Scientist: The surface in question on the target, a Roadblock/LAMTOR2 domain-containing protein, combines helices and loops: a greasy strip with one positive charge beside it and two negative charges at the chain's end. The binder covering it is a nanobody. Here are both sequences, each numbered by simply counting along the chain.

Target: MEYERTNILDRIFSMSSAVRYAAIYRNGELTSRQRDNVGGASSSESDKYEELFVNPALLTLIRQRGNLDCGGAHSLVVRYGNFYQLVVDLPGGHVSVCFELGSNPLDYADAVRAIFDED

Starting nanobody: QVQLQESGGGLVQAGGSLRLSCAASGGTSRIKLMAWFRQAPGKAREFAAGIDWSSGSTDYEDSVKGRFTISRDNAKNTMYLQMNSLKPEDTAVYYCAADSVPLWAAIRRENFLKYWGKGTQVTVSS

Predicted starting complex, target first:
């Protein structure tokens, strides 16, 4: 599991040099990586809060809304002051990928989801 | 799981031509990107040519542009590399690579591509 997640994180960081952080939260387990020397870096404690509480709560709300008549949930983008966060819904959790502001995270939403499909 | 098998390598004189094939099997409906990489002796593996499996769009490394042509046969799930006007500098092991994630921007990125063949040797003599 940890080995497999390390390989997935390698692929996520290989998508673009603009990737500054990525986290996989699935089946109660959190694995994350941050690029060295990022500007305006958040702390590891606040990153855990984001992945364990904030992102699950946001995804719960959009799943509930999407299941009514919008075809379920796929992903969401949060513009924080220092970066974009792309959060992609997964069976049993989510993956989050933070991008530098010069990048468009929507260009990667389908690709991030596809990395987890059938693997 | 996708499996890739290269063929068509060999020894050829400078100025000659060679056609490489990469046959894909095992879950081929998932293939979205395919590419050729090459590794010359003592050098890093580098991108040579790539193709978007859906659209047919192609990309070429500058040193092969105009000499190499990548193509696909949908019925056979096979990618080809037609190599013309071969130079001694083209001597390398040529690898077929593929991925199921349709991120075109990553086609040149060795560390993004998931599926790899074992390679076929191309030797261009003077």
């Amino acid at each position: 599991m940890e080995y497999e997640r390390t390989n997935i994180l390698d692929r996520i960081f290989s998508m673009s040099s603009a990737v500054r952080y990525a986290a996989i939260y699935r089946n109660g387990e959190l694995t994350s990586r941050q690029r060295d020397n990022v500007g305006g870096a958040s702390s590891s404690e606040s990153d855990k809060y984001e992945e364990l509480f904030v992102n699950p709560a946001l995804l719960t709300l959009i799943r509930q809304r999407g299941n009514l008549d919008c075809g379920g949930a796929h992903s969401l983008v949060v513009r924080y002051g220092n970066f974009y966060q792309l959060v992609v819904d997964l069976p049993g959790g989510h993956v989050s990928v933070c991008f530098e502001l010069g990048s468009n995270p929507l260009d990667y939403a389908d690709a991030v989801r596809a990395i987890f499909d059938e693997d | 799981q996708v499996q890739l098998q290269e063929s068509g390598g060999g020894l050829v004189q400078a100025g000659g031509s060679l056609r490489l094939s990469c046959a894909a099997s095992g879950g081929t409906s998932r293939i979205k990107l395919m590419a050729w990489f090459r590794q010359a002796p003592g050098k890093a593996r580098e991108f040579a040519a790539g193709i978007d499996w859906s659209s047919g769009s192609t990309d070429y490394e500058d040193s092969v542009k105009g000499r190499f042509t990548i193509s696909r046969d949908n019925a056979k799930n096979t990618m080809y590399l037609q190599m013309n006007s071969l130079k001694p500098e083209d001597t390398a092991v040529y690898y077929c690579a593929a991925d199921s994630v349709p991120l075109w921007a990553a086609i040149r990125r060795e560390n993004f591509l998931k599926y790899w063949g074992k390679g076929t040797q191309v030797t261009v003599s003077s």

What holds them together?

Colleague: Mostly the nanobody's third loop, CDR3. Its Val101 and Leu103 rest on the target's Ala111, Ala114, Ile115, Met15 and Tyr108. Binder Phe112 covers the target's Met15 and Arg11, and its backbone hydrogen-bonds to Arg11. Around that core, binder Asp99 forms a salt bridge with the target's Arg11, binder Lys114 forms one with the target's Asp119, and binder Arg109 hydrogen-bonds to the backbone of the target's Ser14. These structures, and every effect on binding we discuss, are computed by a structure prediction model; none is a laboratory measurement.

Scientist: Take the aromatic residue in CDR3 first. What does the replacement Phe112Val do to the parent, which for now is the starting design?

Colleague: It is expected to be a much weaker binder, so the parent stays. Phe112 lies over the target's Met15 and Arg11; with valine, the model finds no dependable placement for the nanobody. A likely reason is size: valine is smaller and has no ring to cover that surface.

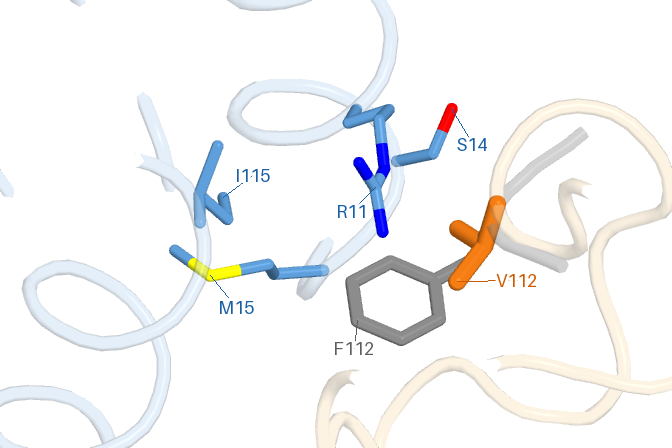
Phe112Val, with the old side chain in gray, the new one in orange and the target's Arg11, Ser14, Met15 and Ile115 in blue. Each close-up shows one of several predicted models, with close polar atoms joined by dashes; some don't hold up in repeat predictions, and the text doesn't count them.

Scientist: Suppose three CDR3 residues change at once: Asp99Tyr, Val101Met and Arg109Ser?

Colleague: By the model, this variant is far less likely to bind, and the parent is kept. The parent's salt bridge to the target's Arg11, its valine packing on the target's Ala111, Ala114 and Ile115, and its hydrogen bond to Ser14 all lack a reliable counterpart. Losing the negative charge opposite Arg11 may contribute, but the three replacements can't be separated.

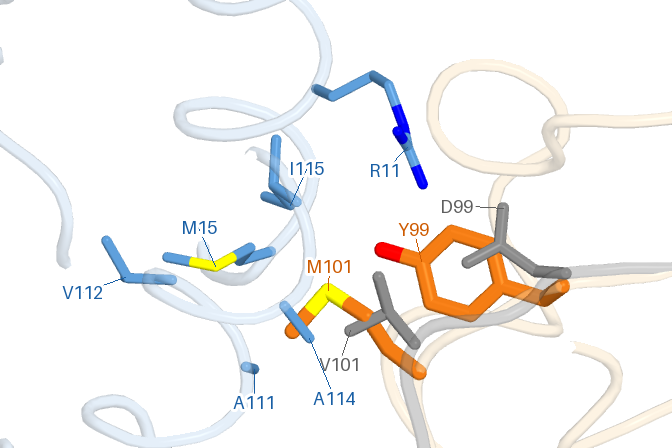
Val101Met and Asp99Tyr, laid onto the earlier design's pose, with the target's Arg11, Met15, Ala111, Val112, Ala114 and Ile115.

Scientist: What about position 99 alone, with a small polar residue: Asp99Thr?

Colleague: Predicted affinity is much higher, and this variant becomes the parent. The salt bridge to the target's Arg11 goes, but Thr99 hydrogen-bonds to both Arg11 and Glu118 of the target. Next to it, binder Ser100 now packs against Glu118 and hydrogen-bonds to it through its backbone, while binder Arg109 packs against the target's Ser14. Presumably an uncharged threonine suits a spot between a positive and a negative residue, where aspartate would repel Glu118.

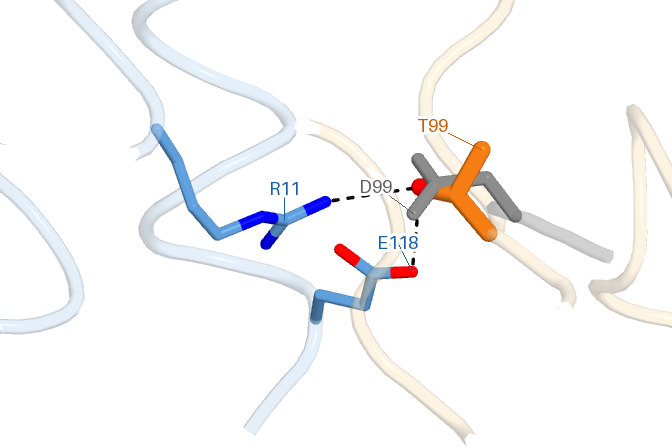
Asp99Thr, with the target's Arg11 and Glu118.

Scientist: With Thr99 in place, consider Leu103Gly, Phe112Ile and Tyr115Ile together.

Colleague: The model predicts much worse binding, so the parent is unchanged. In the parent, Leu103 fills space against the target's Met15, Tyr108 and Ala111, Phe112 covers Met15, and Tyr115 lies against Glu118. The variant has no trustworthy pose. Glycine has no side chain to fill that space, and isoleucine has no ring, so lost packing is a plausible cause; which replacement matters most is unknown.

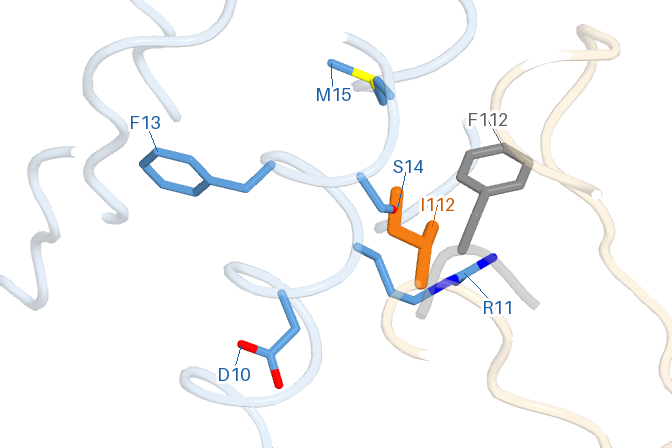
Phe112Ile, laid onto the earlier design's pose, with the target's Asp10, Arg11, Phe13, Ser14 and Met15.

Scientist: Lys114 sits close to the target's Arg11, a like charge. Does reversing it, Lys114Glu, change the picture?

Colleague: Yes, for the worse: it is expected to be a much weaker binder, and the parent remains. Lys114 tolerates Arg11 nearby while packing against Arg11 and Glu118 and forming a salt bridge with the target's Asp119. The glutamate variant gives no dependable pose. Repulsion from the target's Glu118 and Asp119 probably outweighs any attraction to Arg11.

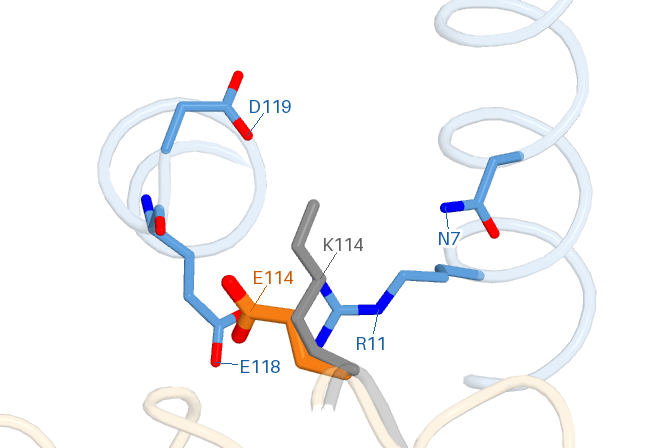
Lys114Glu, laid onto the earlier design's pose, with the target's Asn7, Arg11, Glu118 and Asp119.

Scientist: Ala106 makes only slight contact with the target's Ser14 and Met15. What follows from adding a hydroxyl there, Ala106Ser?

Colleague: This variant is less likely to bind, by the model, and isn't carried forward. The serine side chain does gain a hydrogen bond to the backbone of the target's Met15, yet binder Tyr115 no longer packs against Glu118. That lost packing may offset the gain, though the contacts don't settle it.

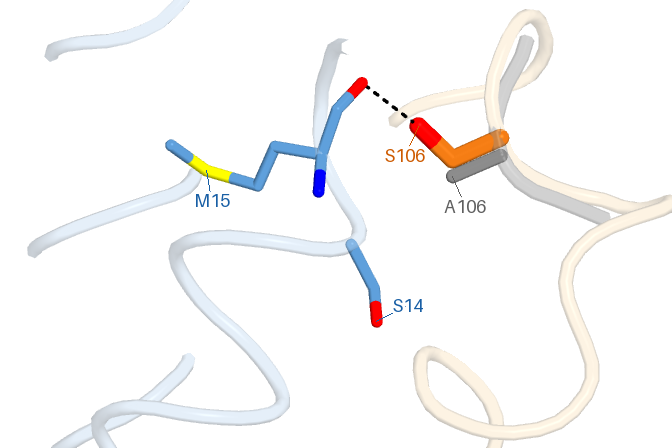
Ala106Ser, with the target's Ser14 and Met15.

Scientist: And Leu113Gln, at a residue that only grazes the target's Arg11?

Colleague: It is predicted to bind worse, leaving the parent in place. Gln113 grazes Arg11 just as leucine did. The differences are at its neighbors: binder Lys114 no longer packs against Arg11, nor binder Tyr115 against Glu118. The effect therefore looks indirect, perhaps because a polar side chain suits leucine's place in the loop less well.

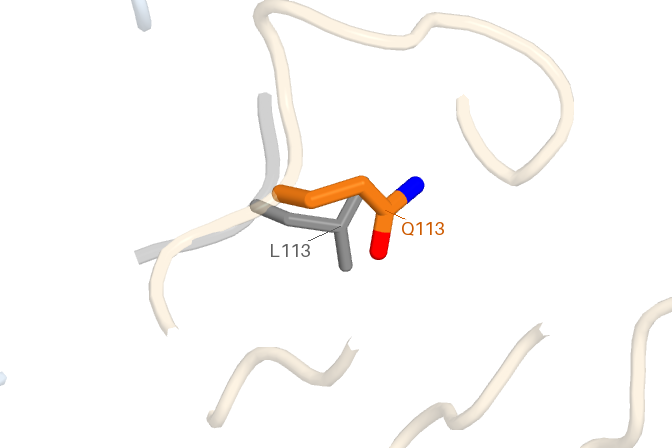
Leu113Gln, where no target residue is close enough to be drawn.

Scientist: How does the parent respond to Ser100Val, Arg109Phe and Leu113Val in combination?

Colleague: Predicted affinity is much lower, so the parent holds. Ser100 hydrogen-bonds to the target's Glu118 through both backbone and side chain, and Arg109 packs against Ser14; the variant shows no reliable version of either. Valine can't replace the serine side chain's hydrogen bond, which may be part of the problem, but the combination doesn't isolate it.

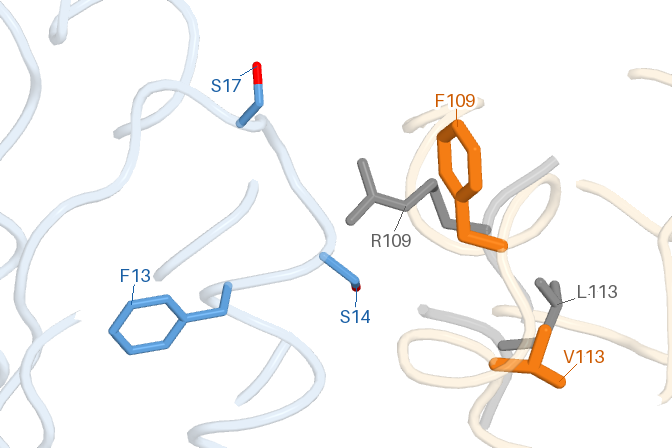
Arg109Phe and Leu113Val, laid onto the earlier design's pose, with the target's Phe13, Ser14 and Ser17.

Scientist: Here is a set of closer substitutions: Thr99Asn, Pro102Ile and Lys114Arg.

Colleague: Together they are expected to make a weaker binder, and the parent is retained. Asn99 keeps the hydrogen bond to the target's Arg11 but not the one to Glu118. Arg114 keeps its positive charge, though its salt bridge moves from Asp119 to Glu118. Residue 102 touches the target only lightly either way. Binder Val101 gains packing on Glu118, while Ser100 loses its packing and backbone hydrogen bond there, and Arg109 leaves Ser14. The poorer fit around Glu118 may explain the result, without showing which replacement causes it.

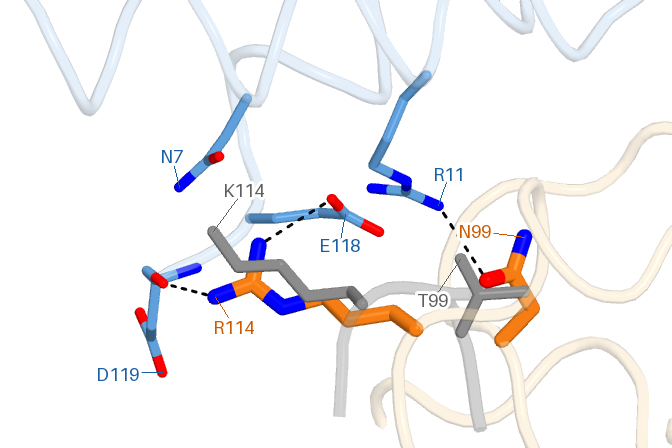
Lys114Arg and Thr99Asn, with the target's Asn7, Arg11, Glu118 and Asp119.

Scientist: Does Phe112Val behave differently now that the parent carries Thr99?

Colleague: No, the model again predicts much worse binding, and the parent stands. Phe112 now has backbone hydrogen bonds to the target's Arg11 and Ser14 as well as its packing on Met15, and the valine variant has no settled pose. The same inference applies: valine probably covers too little of this surface.

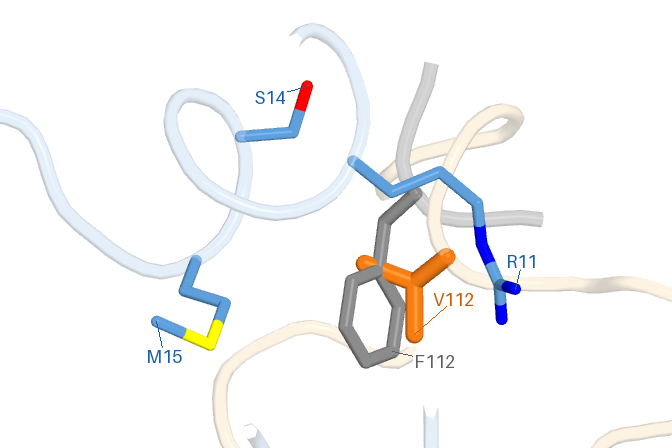
Phe112Val in the Thr99 parent, with the target's Arg11, Ser14 and Met15.

Scientist: What of Pro102Ala, Trp104Phe and Tyr115Phe as a group?

Colleague: This variant is predicted to bind better and becomes the parent. The contacts hardly explain why. Ala102 gives up a faint touch on the target's Ala114, and residue 104 has no lasting contact before or after. Phe115 still packs against Glu118, which suggests the tyrosine's hydroxyl isn't needed for that packing. Credit belongs to the group.

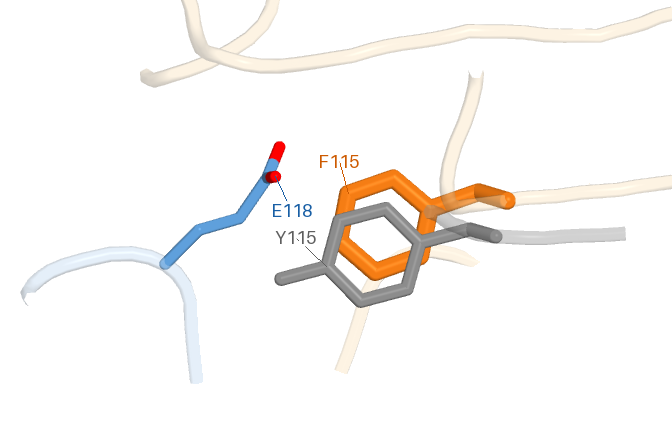
Tyr115Phe, with the target's Glu118.

Scientist: From that parent, try Thr99Asn, Lys114Pro and Phe115Ile.

Colleague: It is far less likely to bind, by the model, so the parent is kept. Thr99 bridges the target's Arg11 and Glu118, Lys114 packs against both, and Phe115 lies on Glu118; none of this survives in a dependable pose. Proline removes a positive charge near the acidic residues, a possible contributor among three.

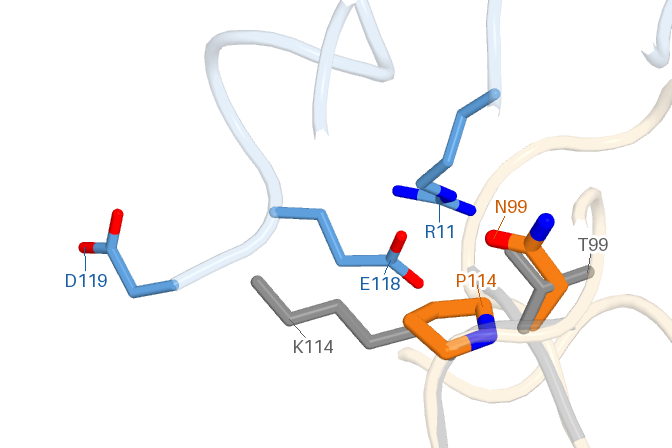
Lys114Pro and Thr99Asn, laid onto the earlier design's pose, with the target's Arg11, Glu118 and Asp119.

Scientist: Ser100 is small and polar. Would the larger polar residue in Ser100Asn serve as well?

Colleague: Not according to the prediction, which makes it a weaker binder; the parent is unchanged. Serine's contacts with the target's Glu118 give way to a hydrogen bond from the asparagine side chain to the backbone of Ala114. Binder Arg30 gains one to the backbone of Glu118, but Thr99 loses its hydrogen bonds to Arg11 and Glu118, and Phe112 loses its backbone bond to Arg11. Asparagine's extra bulk may disturb this closely fitted stretch.

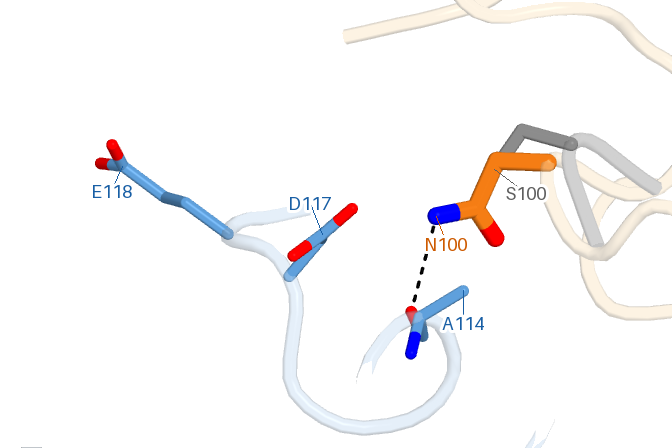
Ser100Asn, with the target's Ala114, Asp117 and Glu118.

Scientist: And a bulkier, greasier trio: Thr99Ile, Val101Tyr and Phe115Ile?

Colleague: Predicted affinity drops sharply, and the parent remains. Thr99's hydrogen bonds, Val101's packing on the target's Ala111, Ala114 and Ile115, and Phe115's packing on Glu118 have no reliable replacements. Isoleucine can't form threonine's side-chain hydrogen bonds, which may matter, but the three changes are inseparable.

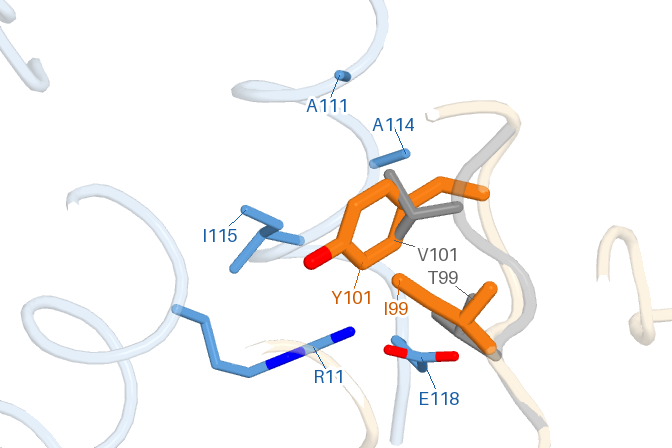
Val101Tyr and Thr99Ile, laid onto the earlier design's pose, with the target's Arg11, Ala111, Ala114, Ile115 and Glu118.

Scientist: Moving to CDR2, what does Ser54Asp do, given that Ser54 has no lasting contact with the target?

Colleague: It is expected to be a stronger binder, and it becomes the parent. Asp54 doesn't touch the target either. Instead, binder Thr28 gains a hydrogen bond to the target's Asp119, and the side chains of binder Ser29 and Lys114 gain hydrogen bonds to Asp119's backbone. The benefit is presumably indirect; the contacts don't show how it arises.

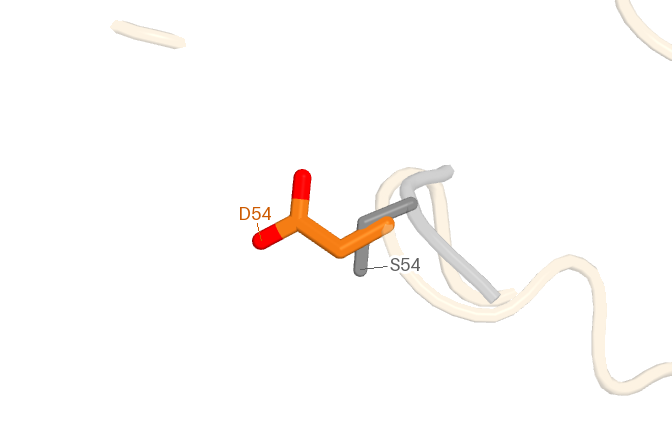
Ser54Asp, where no target residue is close enough to be drawn.

Scientist: So which design is the overall best?

Colleague: That one, carrying Ser54Asp, Asp99Thr, Pro102Ala, Trp104Phe and Tyr115Phe. It is predicted to bind much better than the starting nanobody.

Best design: QVQLQESGGGLVQAGGSLRLSCAASGGTSRIKLMAWFRQAPGKAREFAAGIDWDSGSTDYEDSVKGRFTISRDNAKNTMYLQMNSLKPEDTAVYYCAATSVALFAAIRRENFLKFWGKGTQVTVSS

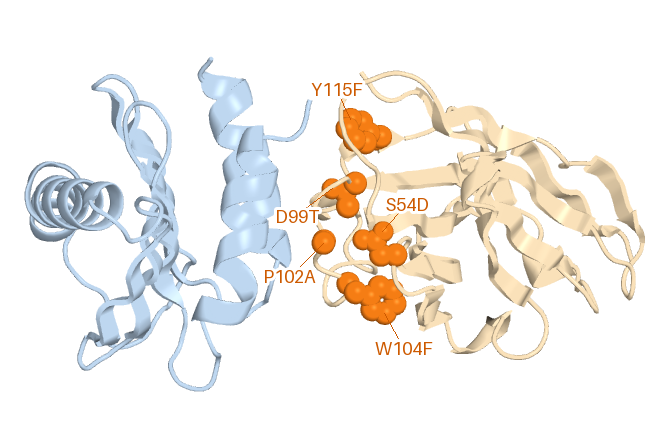
The whole complex, target in pale blue and binder in pale orange, with the side chains that differ from the start as orange spheres.

Scientist: What, then, does this target want from a binder?

Colleague: The predictions favor a large aromatic at binder position 112, over the target's Met15: valine fails there twice on its own. Val101 and Leu103 supply the greasy contact with the helices, and keeping them looks prudent, though their replacements were only tried in groups. Between the target's Arg11 and Glu118, small hydroxyl residues suit best: threonine at 99 clearly improves on aspartate, and serine at 100 does better than asparagine.

Near Glu118 and Asp119, keep a positive charge at 114 and avoid a negative one; lysine is the safe choice, since arginine was only tried in company. At 115 an aromatic seems preferable to isoleucine, again judging from grouped changes. Leave Ala106 and Leu113 alone, because a polar replacement at either lowers predicted affinity despite their slight contacts. And don't ignore residues away from the interface: Asp54 is predicted to help without touching the target.